Tuning an antibody Fv against XoxI

A phenylalanine flanked by two prolines is the landmark of this site on XoxI, a Streptomyces protein. The site also takes in other loops, strand residues and a stretch of helix, mixing hydrophobic side chains with several aspartates. All structures and binding effects described here are computed, and none has been measured.

Target sequence: MATTTASLDLPQDPDRVWQLIGGFGSLPDWLPYIPESELSEGGRVRRLTNQDGSVIIERLQAFDHDARSYSYAIEQAPFPVTGYLSTLRVHAVPGSPHASRVEWSGTFTPAGVGDAEAEDLFHGIYTDGLAALEKTMGA

Starting Fv: VH: QVQLQESGAGLVKPSETLSLTCGVAGGSLHFATWSWIRQPPGKGLEWIGEILGLRLKIYNPSLKSRVTISVDTSKSQFSLKLSSVTAADTAVYYCARNGNGTPDDKWFAYWGQGTLVTVSS VL: DIQMTQSPSILSASVGDRVTITCRASQSISNYLAWYQQKPGKAPTLVIYDASTLQSGVPSRFSGTESGTEFTLTISSLQPDDFATYYCQQYDDTPWTFGQGTKLEIK

Here is the predicted structure of the unmutated complex.
Amino acid sequence: MATTTASLDLPQDPDRVWQLIGGFGSLPDWLPYIPESELSEGGRVRRLTNQDGSVIIERLQAFDHDARSYSYAIEQAPFPVTGYLSTLRVHAVPGSPHASRVEWSGTFTPAGVGDAEAEDLFHGIYTDGLAALEKTMGA
Amino acid sequence: QVQLQESGAGLVKPSETLSLTCGVAGGSLHFATWSWIRQPPGKGLEWIGEILGLRLKIYNPSLKSRVTISVDTSKSQFSLKLSSVTAADTAVYYCARNGNGTPDDKWFAYWGQGTLVTVSS
Amino acid sequence: DIQMTQSPSILSASVGDRVTITCRASQSISNYLAWYQQKPGKAPTLVIYDASTLQSGVPSRFSGTESGTEFTLTISSLQPDDFATYYCQQYDDTPWTFGQGTKLEIK
Repeated sequence: MATTTASLDLPQDPDRVWQLIGGFGSLPDWLPYIPESELSEGGRVRRLTNQDGSVIIERLQAFDHDARSYSYAIEQAPFPVTGYLSTLRVHAVPGSPHASRVEWSGTFTPAGVGDAEAEDLFHGIYTDGLAALEKTMGA
Repeated sequence: QVQLQESGAGLVKPSETLSLTCGVAGGSLHFATWSWIRQPPGKGLEWIGEILGLRLKIYNPSLKSRVTISVDTSKSQFSLKLSSVTAADTAVYYCARNGNGTPDDKWFAYWGQGTLVTVSS
Repeated sequence: DIQMTQSPSILSASVGDRVTITCRASQSISNYLAWYQQKPGKAPTLVIYDASTLQSGVPSRFSGTESGTEFTLTISSLQPDDFATYYCQQYDDTPWTFGQGTKLEIK
């Protein structure tokens, strides 16, 4: 069992950030390299289609609007892991009502690669996504 | 549709570094596996290595000490460097994308047209 | 490394023939085997993956089967477009390896 977390501090209040990233189908709104997300099964499954036609399928595991978090698992992706569970969460910053901390984390079992390699892969995915979020919110 | 195009010098001197770039059109480098494969003239195919998710690199052990694969997302390119070349490295070099779906889909769905690199003094 | 041994190296056949090409793995590879067609001066193109699944757009005269570590590509009625070199490739364990090729020529 391996785990990794990335975080980003933003100068926007948590509700504004959550309004952008909290929808399970909203990745194209803030990740420009994911141009399509199609929901199915009542909004519990997202089919992410990349520009090259490749597909990632993810399933919502938990959604908590009040905590501004959701968790999801992989059904289909090229990544060398099993048991993948990821959480996206927007935290309030105590004493700073106009600031947020966004946390993107995952737990997984590496398959055919070592723990450090799998952790670096997903840490990179999360930091790249959070960098894209920062750019989208600052535009 | 994904389109792949190799570019780089077609003639490399022995002991120097072979350097190739694969331009990717109609796709994104982020969530796929990108490979280099070569074919010496009149011979079979040899997998050189791959990169997944911009960061996870796996190289053929026979070449591992001489190979570097890297990515430049701003240019939508991934690259091959092979150091200390000899005449045995003369080949057509292909870039390719592996199949999509699961990590077990390591067949090659999309290929560039290939570029010949000759190692000669 | 998993070795893939193809036979025959060269196969001569006529339009309309049924032809088979064989690939043997040096160890069990489950169904993690692909077949490629390559014409002179061109990149390989995928014909079959997962031992028996036809790639989209590939004619139904192509088929693949497996028995243990032996894999077979069959063309049921050879067409002019099918004269090419064929390669198998395993993807069970790294390095991904190819057979040495079978050249299918007009008789």

H: and L: denote the antibody's heavy and light chains, and unprefixed residues belong to XoxI. Numbering is sequential along each chain.

The starting model engages XoxI through the heavy chain. H:L52 and H:P103 rest against the landmark P78, F79 and P80, while H:F31 meets Y33, I34, I56 and F79. Salt bridges join H:R55 to D128 and H:R97 to D52. This design is the first lead, and each variant is built on and compared with the current lead.

1. H:T102A with H:P103F gives a large predicted loss. In the lead's CDR-H3, the threonine only brushes A77 and P78, while the proline lies against P78, F79 and P80. The variant cannot be placed reliably, so its contacts are unknown. Replacing a compact, rigid proline with phenylalanine may disturb both loop shape and fit.

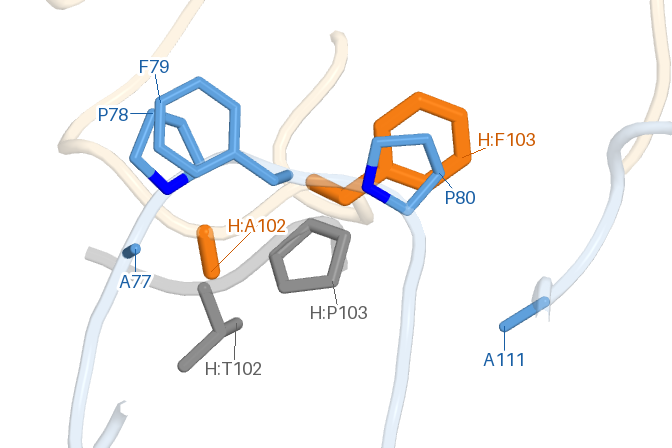
H:P103F and H:T102A near A77, P78, F79 and P80, with old side chains in gray, new ones in orange and target residues in blue. Dashes in these pictures mark polar contacts in a single prediction; a bond that most other predictions lack is treated as absent in the text.

2. H:L56F plus H:R97Y is expected to hurt badly. The CDR-H2 leucine sits against P80, V113, E117 and L121, and the CDR-H3 arginine pairs with D52. No dependable complex emerges. Tyrosine lacks the charge for that salt bridge and phenylalanine may crowd the leucine's spot, so either could be responsible.

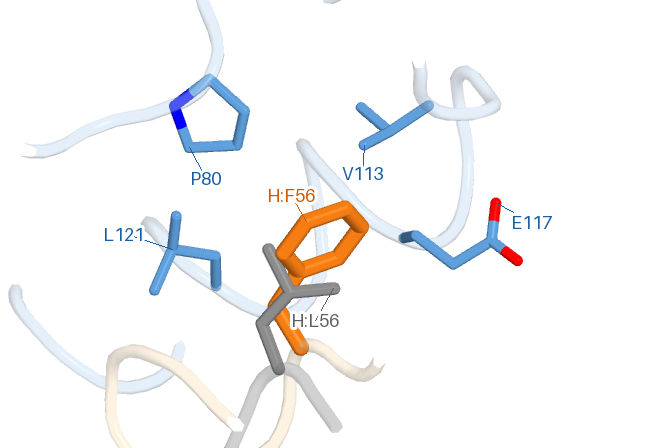
H:L56F beside P80, V113, E117 and L121.

3. Pairing H:S28N with H:L56I brings a steep predicted loss. The CDR-H1 serine only grazes Y33 and D52, whereas the leucine is well seated by P80 and V113. Isoleucine branches closer to the backbone and might fit poorly there, but the variant's position is uncertain and the asparagine cannot be ruled out.

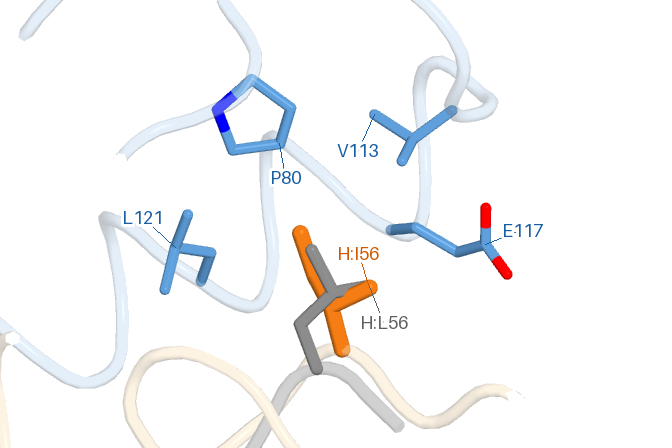
H:L56I with P80, V113, E117 and L121.

4. H:H30Y with H:N100S is a predicted gain and becomes the current lead. Histidine in CDR-H1 contacts only Y33, while tyrosine also reaches I34, I56, F79 and I125. Nearby, H:F31 trades Y33 for P35 and L48, and H:S28 gains a hydrogen bond to the Y33 backbone. In CDR-H3, serine touches S54 more lightly than asparagine does. Extra hydrophobic burial could explain the gain, but so could the smaller residue at H:100.

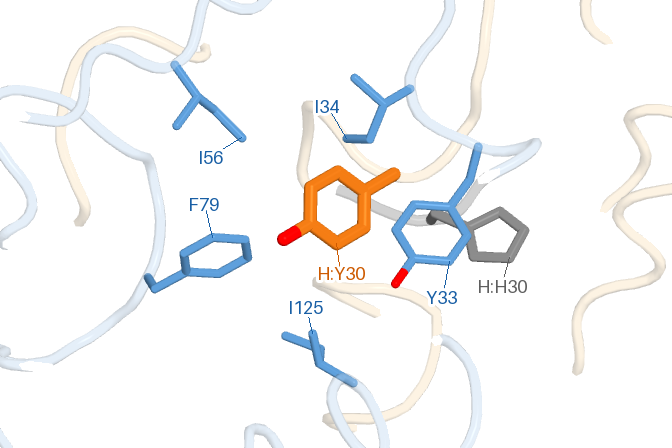
H:H30Y among Y33, I34, I56, F79 and I125.

5. H:G53A and the reversion H:S100N are expected to hurt. The CDR-H2 glycine skims F79, L121 and I125, and alanine settles against F79 as H:L52 picks up P80. The restored asparagine holds no steady contact, where serine brushes S54. These contacts do not readily explain the loss.

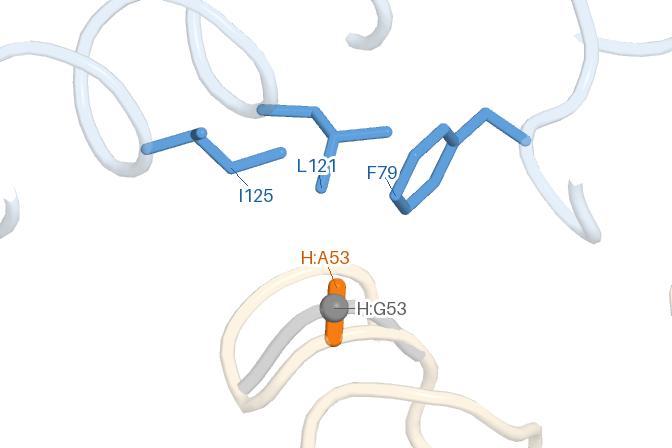
H:G53A near F79, L121 and I125.

6. The reversion H:Y30H, together with H:G101Q, is expected to help, and this variant takes over as lead. Histidine again touches just Y33, and the H:S28 hydrogen bond goes. H:F31 leaves P35 and L48 to regain Y33 and F79, and H:L56 recovers V113. In CDR-H3, where glycine only grazes Q76 and A77, glutamine makes a backbone-to-backbone hydrogen bond with A77. The starting glycine makes that bond too, so any benefit of glutamine may lie in steadying the loop.

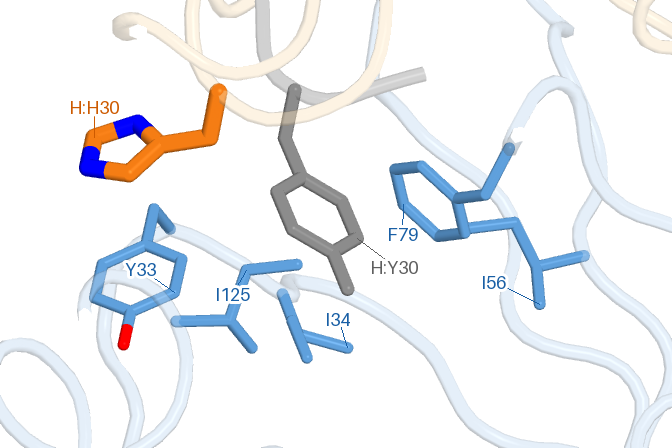
H:Y30H alongside Y33, I34, I56, F79 and I125.

7. H:W34F plus H:N98M yields a predicted gain, and both join H:S100 and H:Q101 in the current lead. Neither position, in CDR-H1 and CDR-H3 respectively, has a steady target contact before or after. The interface offers no explanation, although better internal support for the loops is possible.

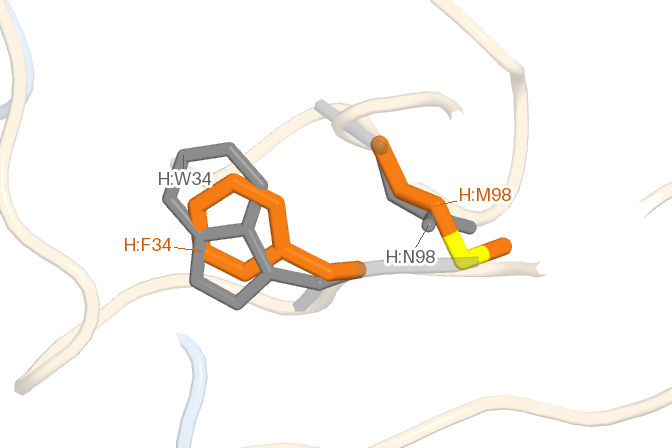
H:W34F and H:N98M, with no target residue close enough to draw.

8. For H:L52Y with H:Q101M, the predicted loss is large. The lead's CDR-H2 leucine rests on P78 and F79, and its glutamine bonds to the A77 backbone. The variant finds no trustworthy binding orientation. Methionine retains the backbone groups for that bond, making the bulky tyrosine the likelier, though unproven, culprit.

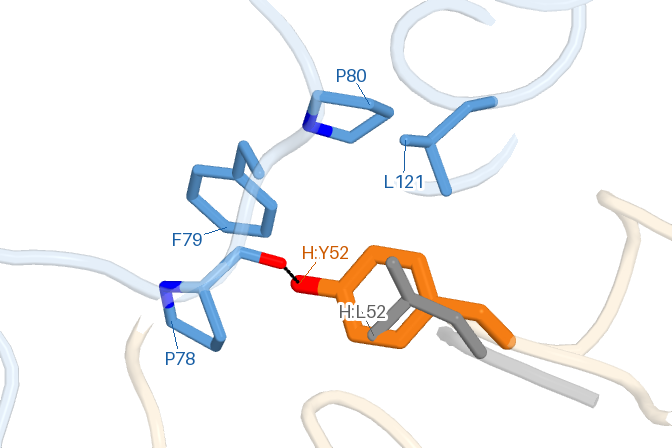
H:L52Y next to P78, F79, P80 and L121.

9. H:G53A combined with H:Q101P comes out as a predicted loss. Alanine adds only a glancing touch on F79 to glycine's faint contact with L121. Proline leans on Q76, but the A77 hydrogen bond disappears, plausibly because proline lacks an amide hydrogen and restricts the backbone. The alanine, shared with variant 5, may also contribute.

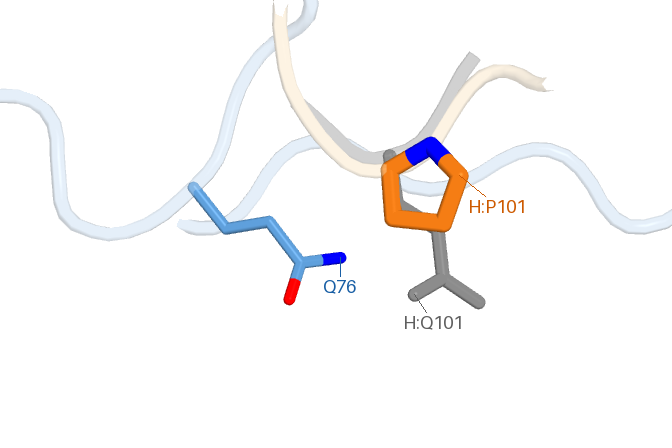
H:Q101P beside Q76.

10. H:L56F and H:P103G together are expected to hurt severely. In the lead, the leucine meets P80 and V113 and the proline covers P78 through P80. The new complex is too uncertain to read. Glycine removes the ring and probably loosens CDR-H3, while phenylalanine needs more room beside the same target loop.

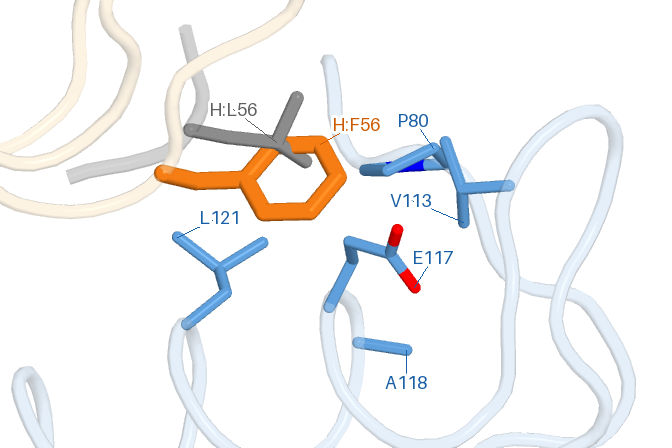
H:L56F near P80, V113, E117, A118 and L121.

11. H:L52V with H:R97Q produces a large predicted loss. The shorter valine only skims P78, F79 and L121, where leucine sits firmly on P78 and F79. Glutamine replaces the D52 salt bridge with a hydrogen bond, and the backbone bond between H:G26 and D52 goes. Reach and charge both seem to matter, though their shares cannot be separated.

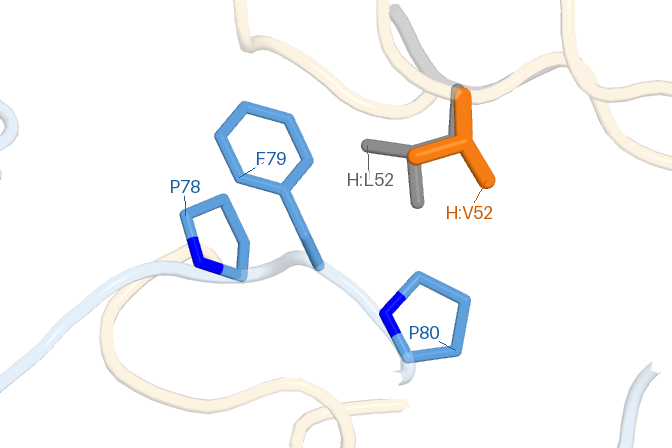
H:L52V by P78, F79 and P80.

12. With H:F31V and H:L56R, predicted binding falls sharply. The lead's CDR-H1 phenylalanine spans Y33, I34, I56 and F79, and its leucine touches the nonpolar P80 and V113. There is no reliable placement to inspect, but valine probably underfills the first patch while arginine brings an awkward charge to the second.

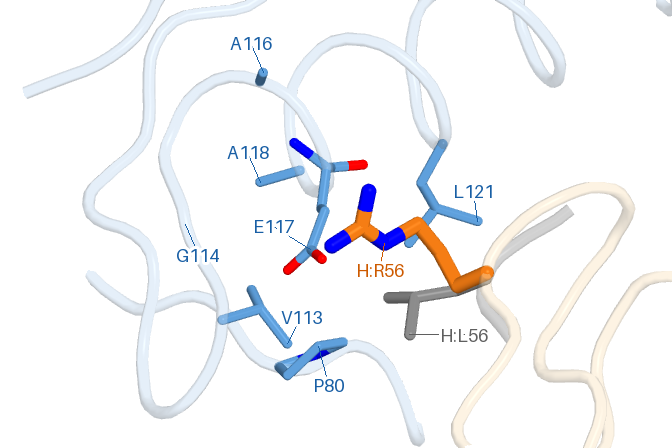
H:L56R laid onto the earlier design's pose, near P80, V113, E117 and L121.

13. H:F31A plus H:S100Y is a heavy predicted loss. Alanine removes the ring that contacts Y33, I34, I56 and F79, and tyrosine adds bulk where serine lightly meets S54, V55 and P78. How this variant would dock is unclear. A cavity at one position and crowding at the other are both plausible.

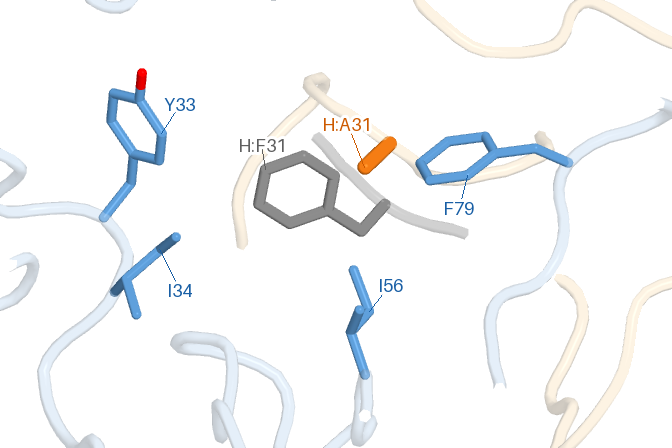
H:F31A with Y33, I34, I56 and F79.

14. H:R55G with H:T102W is expected to hurt greatly. Removing the CDR-H2 arginine forfeits its G124 contact and D128 salt bridge, leaving glycine faintly touching D120 and L121. Tryptophan lies against Q76, whereas threonine brushes A77 and P78. H:H30 now hydrogen bonds to D128, which H:L54 also contacts, but H:L52 swaps P78 for L121 and H:Q101 loses its A77 bond. This suggests a shift toward the helix that fails to repay what is lost.

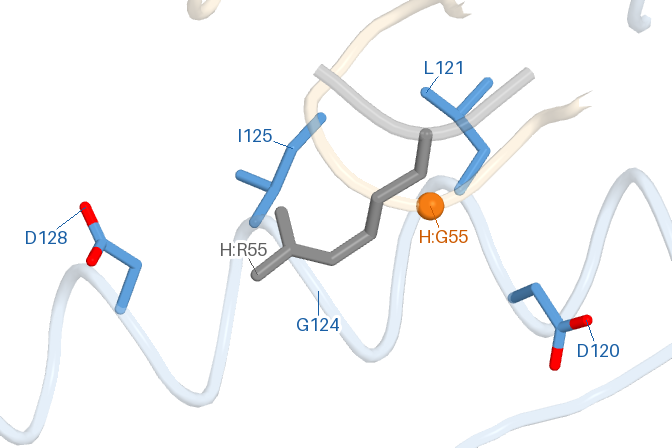
H:R55G beside D120, L121, G124, I125 and D128.

15. Combining H:S100W and H:Q101S leads to a large predicted loss. Tryptophan presses on S54 more firmly than serine does, but the new H:S101 merely grazes Q76, A77 and P78, without the backbone bond. H:L52 also loses P78. The indole may push CDR-H3 out of position, though the serine could share the blame.

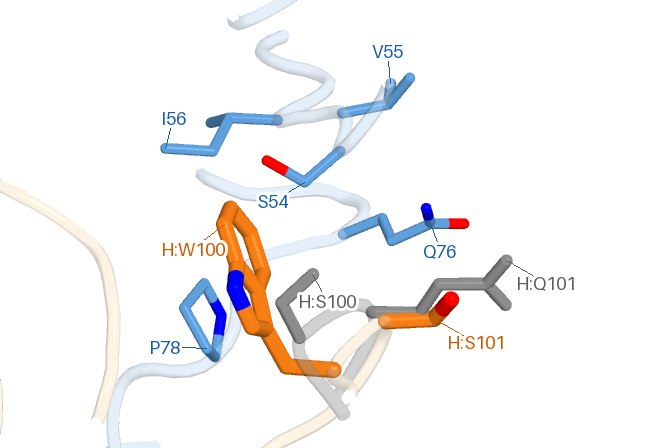
H:Q101S and H:S100W near S54, V55, I56, Q76 and P78.

16. H:H30I alongside H:F31L is expected to hurt considerably. Isoleucine contacts D128 in place of histidine's Y33, a poor chemical match for a nonpolar group. Leucine keeps Y33 and I34 but exchanges I56 and F79 for I125. H:R55 gains D120, H:L52 moves from P78 to L121, and the A77 bond is lost, resembling the apparent drift in variant 14.

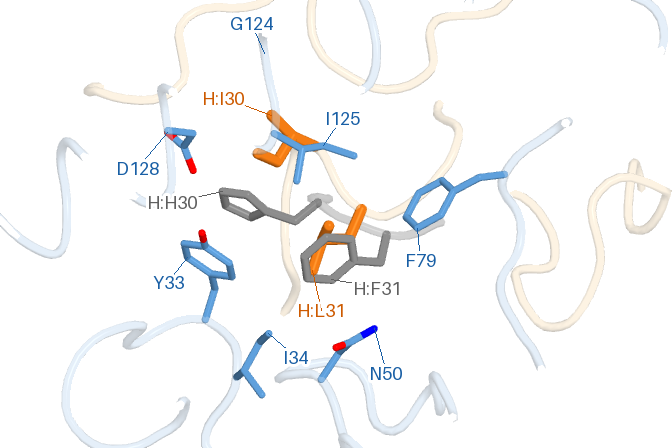
H:F31L and H:H30I among Y33, I34, F79, I125 and D128.

17. H:F31L with H:G53V carries a large predicted loss. Of phenylalanine's partners, leucine retains only I56. Valine engages F79, L121 and I125, where glycine hardly reaches L121, yet H:L52 comes off both P78 and F79. The valine may make its contacts at its neighbour's expense, while the smaller leucine leaves the Y33 patch poorly covered.

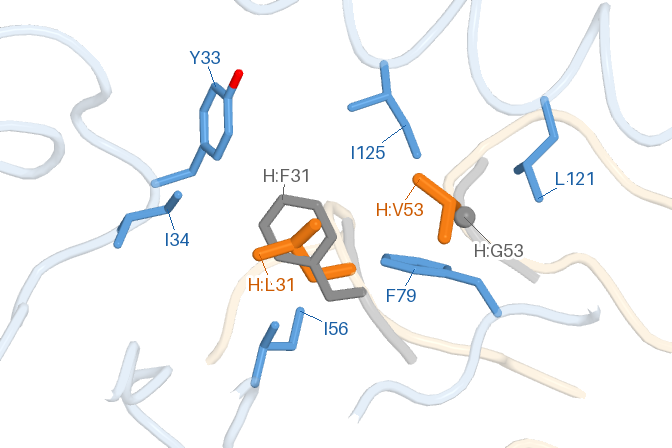
H:F31L and H:G53V with Y33, I34, I56, F79, L121 and I125.

The best design overall is variant 7, carrying H:W34F, H:N98M, H:N100S and H:G101Q. It shows a large predicted gain over the start, with a confidently modelled interface.

Final Fv: VH: QVQLQESGAGLVKPSETLSLTCGVAGGSLHFATFSWIRQPPGKGLEWIGEILGLRLKIYNPSLKSRVTISVDTSKSQFSLKLSSVTAADTAVYYCARMGSQTPDDKWFAYWGQGTLVTVSS VL: DIQMTQSPSILSASVGDRVTITCRASQSISNYLAWYQQKPGKAPTLVIYDASTLQSGVPSRFSGTESGTEFTLTISSLQPDDFATYYCQQYDDTPWTFGQGTKLEIK

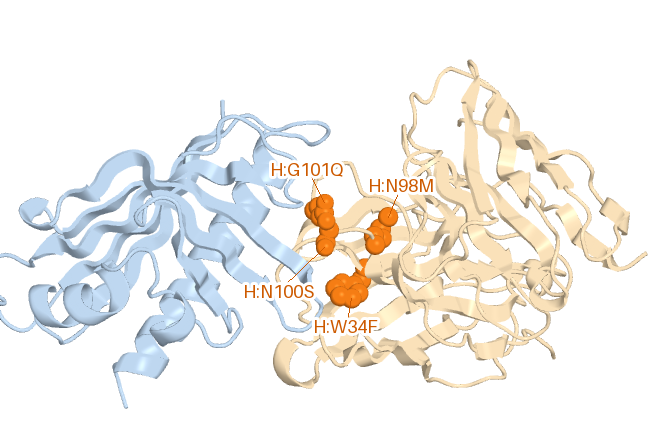
The whole final complex, with XoxI in pale blue, the Fv in pale orange and side chains that differ from the start as orange spheres.

The predictions favor a closely fitted hydrophobic surface around F79. That means phenylalanine at H:31 for Y33, I34, I56 and F79, leucine at H:52 and proline at H:103 against the landmark loop, and leucine at H:56 for P80 and V113. Histidine at H:30 suffices for Y33, though tyrosine is also accommodated. Around this core, they favor arginines at H:55 and H:97 to pair with D128 and D52, with H:V2 and the H:G26 backbone also holding D52 and the H:Q101 backbone bonded to A77.

The retained changes leave that core largely intact: a small serine at H:100, glutamine at H:101, and phenylalanine at H:34 with methionine at H:98, both out of steady contact with the target. Because changes come in pairs, each single-position preference is an inference. With that caution, the predictions argue against resizing or reshaping the core hydrophobic residues, removing either arginine, replacing the glycine at H:53, putting proline at H:101, or adding large aromatics at H:100 or H:102. New contacts are not expected to help when they cost the binder its hold on A77, P78 and F79.